User: The target is Cryptosporidium sulfhydryl oxidase: MFLNYIKQFFKKISFCENQIKSQDFDFCQETNYPNNACSAQWMLLYCTISSLDEVPSKEALESIRIFISNLPDTCINTTIGDCYTEKVKNSYELLQKFTTRKEFLVWLCLVENQCRENIGLNLKSCRYSQLINRWK

The starting minibinder is: SRRERVLEIIKELMVAFAQDPRKIQDVLKKYNITLEELARLFDEEVATMTEEEQDEAMRDLMRGVNEELAAAQ

The predicted pose of the binder on its target:
């Protein structure tokens, strides 16, 4: 879990770094938000959640719930506003019931889509097999 | 320790990334290190860590990222 998490993070930032230098932002457009900090925050969330085991330990579940709940919304100064924080607050009881990586990962994608819909962005597929293939 | 230094740099990279990916270069410059060097050092450190130590480091990293981002708000 930890090794894969950090290696995936290094891959994502290395790819983004190269695209920034080359003025190619295709990788960083994965979430297609109007602000790079906003896109990066969604990417960090996907990388963190996708690094969980399929059925995480109780300790890993508690850690990921705390991380999700306490992550500040860096999108707050964009047209998307504080959508993430609002959706997390409204999902608090649901998040306590999740016991699998699939539940967290699909939930995150559905929340992102709700936030994208609010500002007229295209919706993404939330099929679990596609999410795992893209982020794990 | 070397492990603590490597993990602290990684935490600072995650915080910088979440604030603005362009800040990644500033962090690497601050520590005079490349991503390739940091990845090599991380591979060396993780190879000496037990599964329990890795789980604790993961929890500490996630908590530290949240704390630093919150402080910047």

Model: Every structure and binding outcome here comes from computation rather than experiment.

User: Say whether A18E with Q19D raises binding.

Model: It doesn't; predicted binding falls. Binder A18 grazes target A37, A40, L44 and T74, and Q19 grazes A37. Neither acidic replacement holds a contact, the pose shifts, and binder F17 leaves target A40 and M43. Charge may suit this largely nonpolar patch poorly.

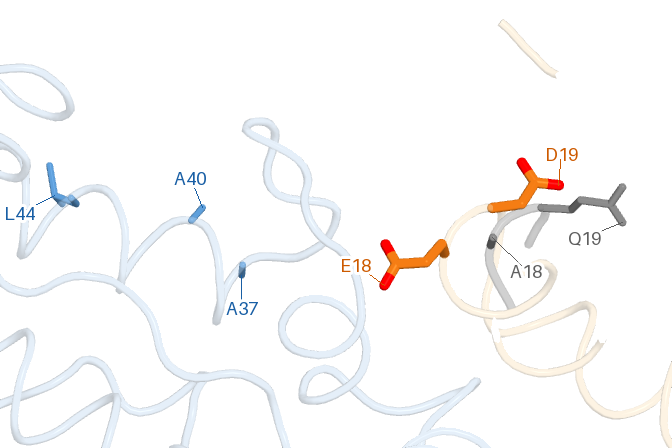
A18E and Q19D beside target A37, A40 and L44, with old side chains gray, new ones orange and target residues blue. These views use one predicted model apiece and draw its polar contacts as dashes; some don't hold up in repeat predictions, and the text doesn't count them.

User: Gain, loss or no change from D43E with A57S?

Model: A predicted gain, making this mutant the best design so far. Binder D43's salt bridge to target K7 gives way to light contact from E43 with L3 and K7, while S57 rests against target F2 as alanine does. These contacts don't explain the gain, and neither swap can take sole credit.

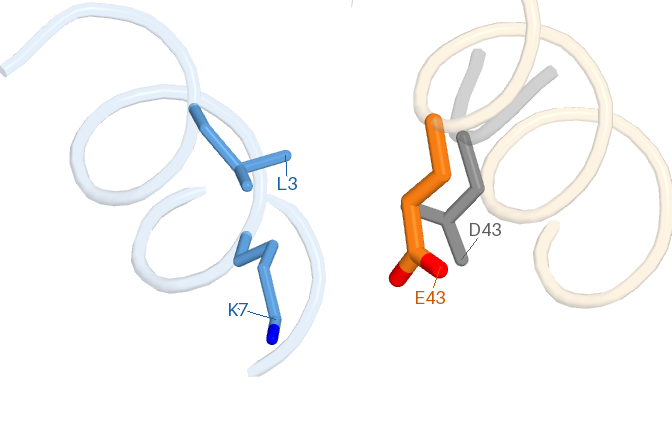
D43E near target L3 and K7.

User: Does F42L with L61A help or hurt?

Model: It hurts badly in the prediction. In the binder's third helix, F42 lies against target F2, L3 and I6; leucine loses F2. Alanine at 61 gives up light contact with target F2, Y5 and I6. Shrinking both probably underfills this hydrophobic patch.

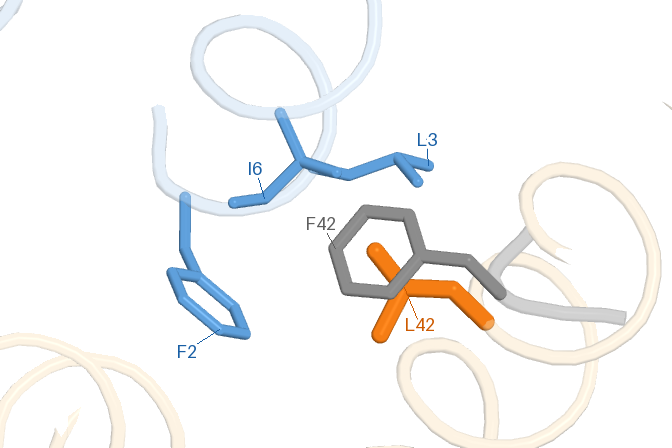
F42L by target F2, L3 and I6.

User: I'm thinking about A39V with D55F. Worth it?

Model: Probably not; binding is predicted to fall sharply. Binder A39 sits against target F10, and D55 brushes target M1. The mutant has no reliable modelled placement, so its contacts are unknown. Crowding by either larger side chain is only a guess.

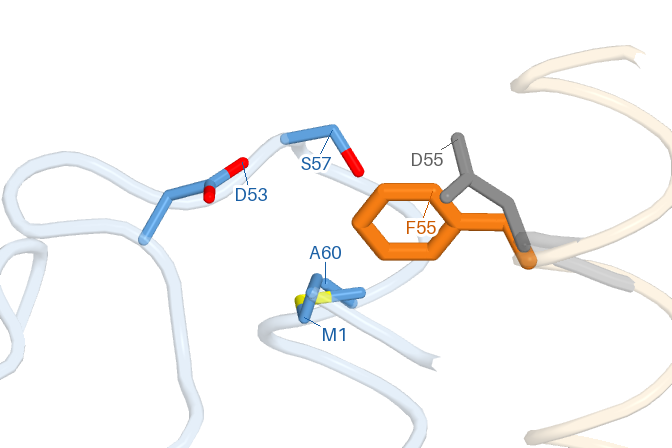
D55F, laid onto the earlier design's pose, near target M1, D53, S57 and A60.

User: Does I10V with F42I weaken or strengthen association with the target?

Model: It weakens the predicted association greatly. In the binder's first helix, V10 keeps target F10 but loses I6. Meanwhile I42 keeps target I6 but loses F2 and L3. Again, smaller side chains seem to leave this surface poorly covered.

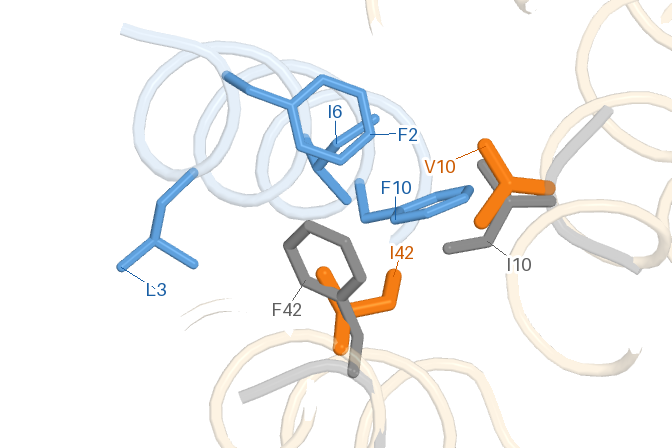
F42I and I10V with target F2, L3, I6 and F10.

User: Say whether L7I with R59T raises binding.

Model: It doesn't; computed binding drops. Binder position 7 touches target F2 either way. In the fourth helix, T59 hydrogen-bonds to target S63 but loses arginine's contact with E59, and binder M62 leaves target T48. The new bond may not replace a long, positive side chain beside an acidic residue.

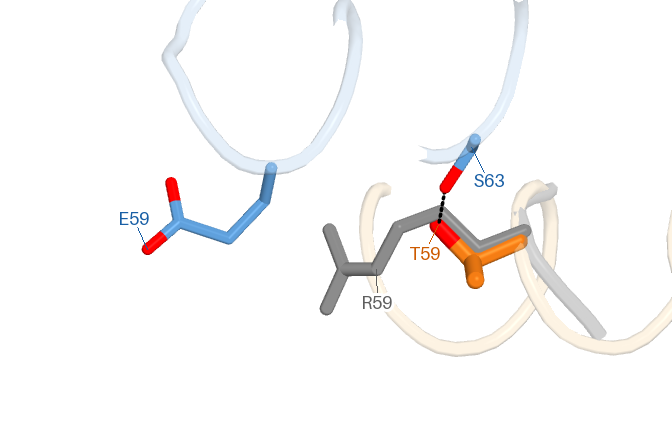
R59T near target E59 and S63.

User: Gain, loss or no change from F17Q with M58F?

Model: A large predicted loss. Binder F17 nestles among target F9, I13, A40 and M43; glutamine keeps F9 and I13 and adds K12, but loses A40 and M43. F58 retains target F2 and Y5 but drops M1, and the pose shifts. A polar amide probably substitutes poorly for the ring at 17.

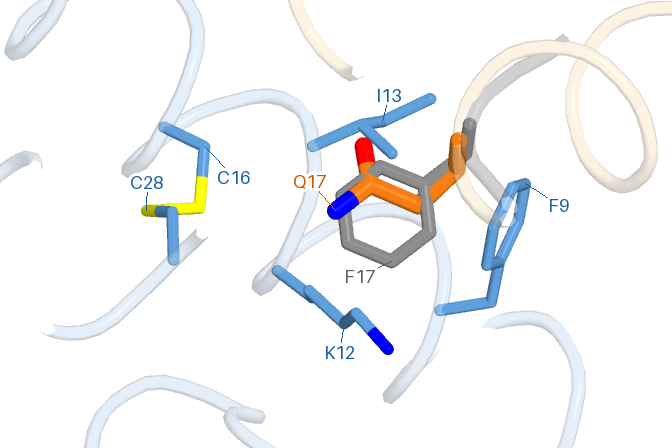
F17Q, with the old binder laid onto the new pose, among target F9, K12, I13, C16 and C28.

User: Does F17A with L69I help or hurt?

Model: It hurts predicted binding severely. Binder A17 reaches only target F9, while I69 meets target P72 just as leucine does. That points toward the missing ring, though the swaps aren't separated.

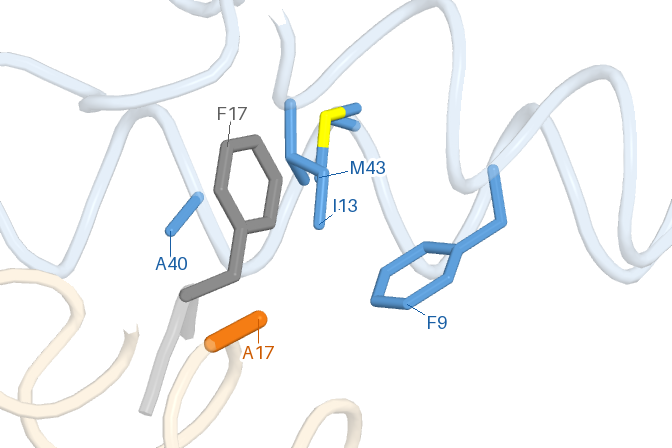
F17A with target F9, I13, A40 and M43.

User: Would E43K with Q73H be worth it?

Model: Probably not; weaker binding is expected. Binder K43 brushes target L3 but no longer K7, possibly through repulsion between like charges. At the binder's tip, Q73 touches target P72 and hydrogen-bonds to the D73 backbone; histidine trades both for contact with T74.

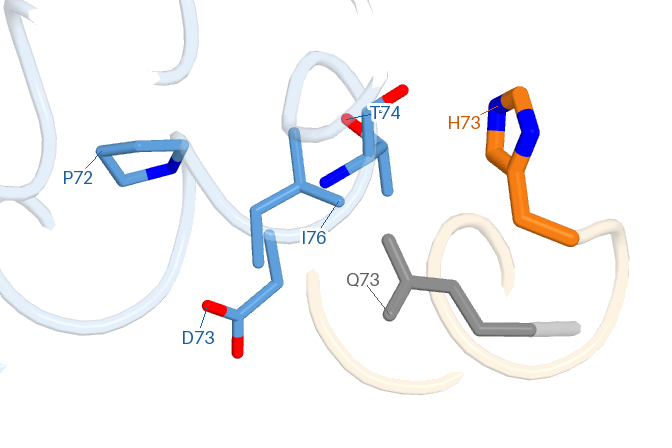
Q73H beside target P72, D73, T74 and I76.

User: Does A39L with L61A weaken or strengthen the association?

Model: It weakens it markedly in the model. Binder L39 adds target K7 to its F10 contact, while A61 again loses touch with the target. Both swaps echo earlier losing mutants, so crowding at 39, a gap at 61, or both could be responsible.

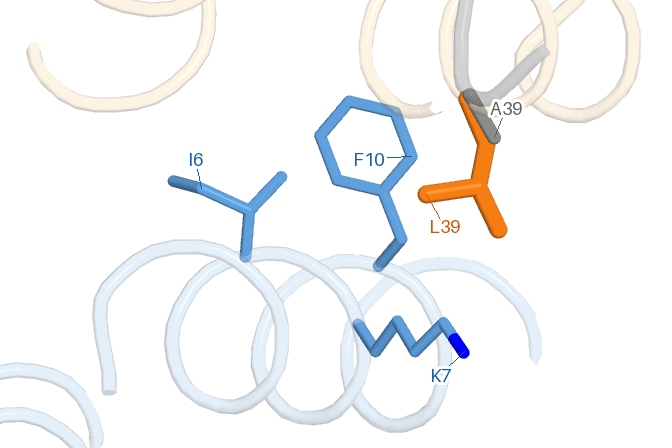
A39L near target I6, K7 and F10.

User: Say whether Q25F with V65I raises binding.

Model: It does, by prediction, and this becomes the best design so far. In the binder's second helix, Q25 hydrogen-bonds to target E17; phenylalanine instead spreads over target I13, E17, I20 and K21. Binder I65 meets target F67 as valine does. The ring's broader nonpolar coverage is a plausible cause, though isoleucine may contribute.

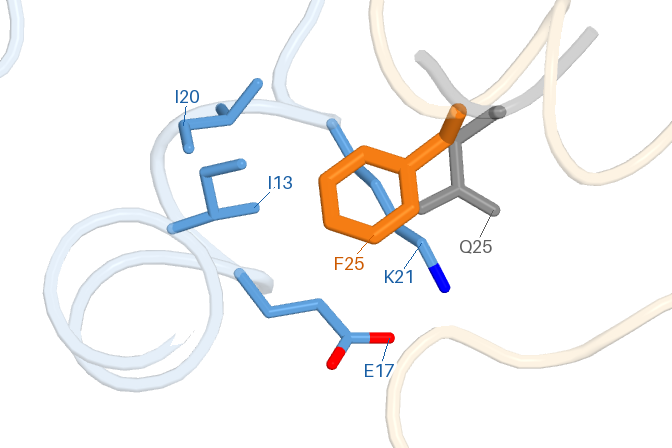
Q25F against target I13, E17, I20 and K21.

User: Gain, loss or no change from F17V with P21L?

Model: A steep computed loss. Binder V17 keeps target F9 and A40 but loses Y33, P34 and M43. Binder P21, in a loop, lies along target Y33 through N36 and A40, with a backbone hydrogen bond to Y33; leucine touches only I20 and A40. Both swaps apparently loosen the hold on that target loop.

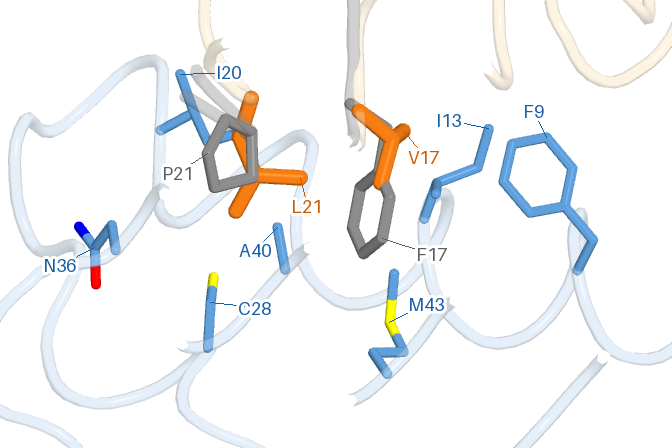
P21L and F17V among target F9, I13, I20, C28, N36, A40 and M43.

User: Does Q19M with P21M help or hurt?

Model: It is predicted to hurt a great deal. Binder position 19 still only grazes target A37. M21 touches target C28, S39 and A40, abandoning the Y33 loop and its hydrogen bond. Proline's compact, rigid ring may be what seats the binder there.

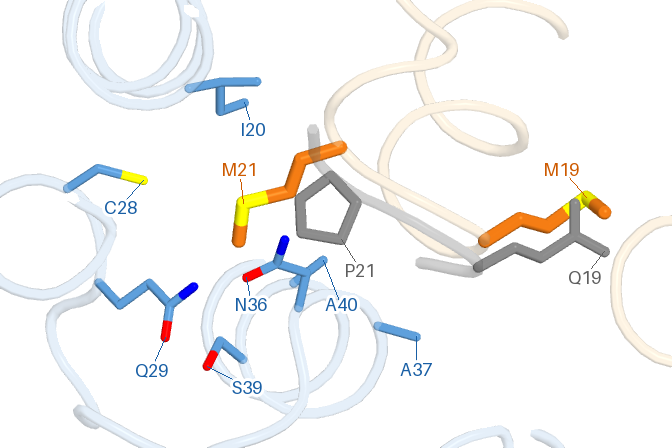
P21M and Q19M near target I20, C28, Q29, N36, A37, S39 and A40.

User: I'm considering Q19L with A70G. Worth it?

Model: Not for binding; little change is expected, so neither swap is kept. Binder L19 skims target A37 as glutamine does, and G70 loses only a faint touch on target P72. Both positions appear peripheral.

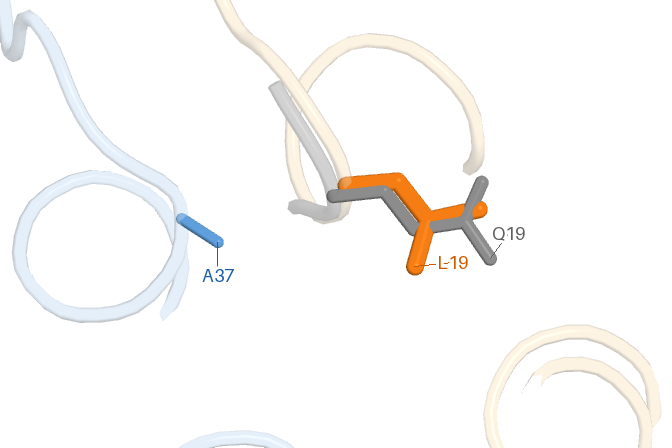
Q19L beside target A37.

User: Does R59Q with M62A weaken or strengthen the association?

Model: It weakens the modelled association drastically. Binder M62 spans target T48, S63, I64 and F67; alanine retains only F67. Q59 exchanges target E59 and S63 for I66, and binder N66 loses target F67. The fourth helix probably relies on the reach of one or both original side chains.

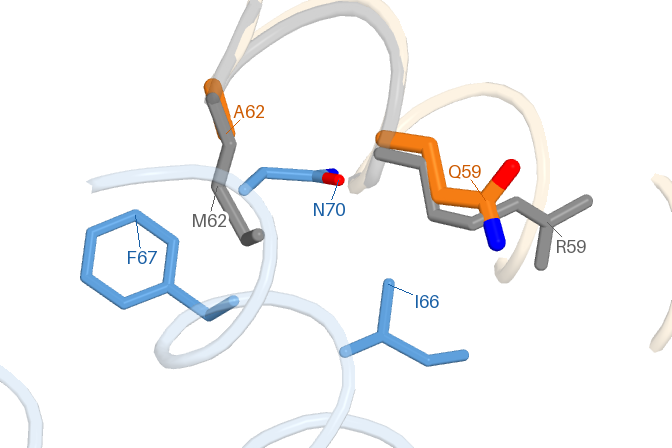
M62A and R59Q, with the old binder laid onto the new pose, near target I66, F67 and N70.

User: Say whether D55L with N66V raises binding.

Model: It doesn't; predicted binding declines. Binder D55 rests on target M1, whereas leucine only brushes M1, S57 and E59. V66 keeps asparagine's partners, target F67 and N70, but binder M62 loses target I64 and I65 loses F67. The helix may sit less snugly.

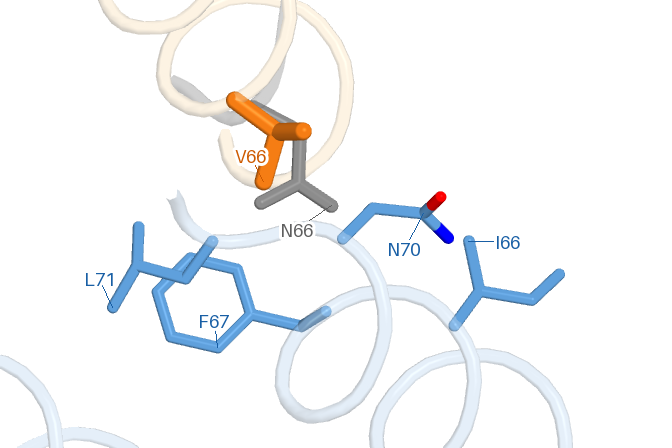
N66V by target I66, F67, N70 and L71.

User: Which design comes out best overall?

Model: The one carrying D43E, A57S, Q25F and V65I, predicted to bind far better than the start, with a confidently modelled interface: SRRERVLEIIKELMVAFAQDPRKIFDVLKKYNITLEELARLFEEEVATMTEEEQDESMRDLMRGINEELAAAQ

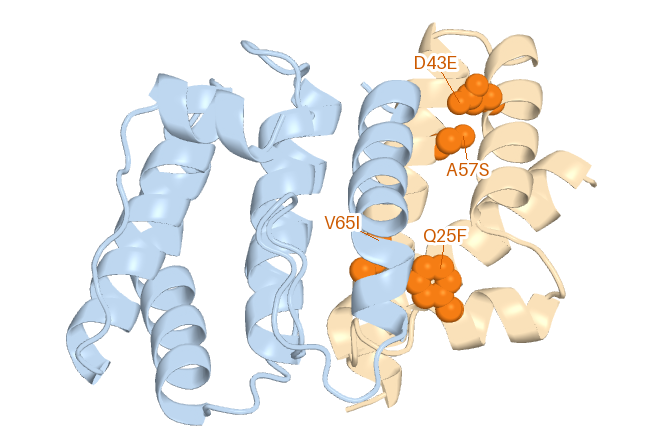
The final complex, target pale blue and binder pale orange, with side chains that differ from the start as orange spheres.

User: What does this target want from a binder?

Model: The predictions favor broad hydrophobic coverage, though paired swaps leave each position's share uncertain. The target's first helix, from F2 to F10, suits full-sized nonpolar side chains at binder I10, F42, M58 and L61, with small A39 against target F10. Binder F17 fits among target F9, A40 and M43, rigid P21 follows the Y33 loop, and aromatic F25 covers target I13 and I20. Around target E59, S63 and F67, the favored binder residues are long R59 and M62, alongside I65 and polar N66. Near target K7, the best design keeps acidic E43.

The predictions discourage shrinking those large side chains, replacing P21, enlarging A39, putting acids at both 18 and 19, or placing lysine at 43. An extra hydrogen bond or added hydrophobic bulk does not by itself ensure better predicted binding.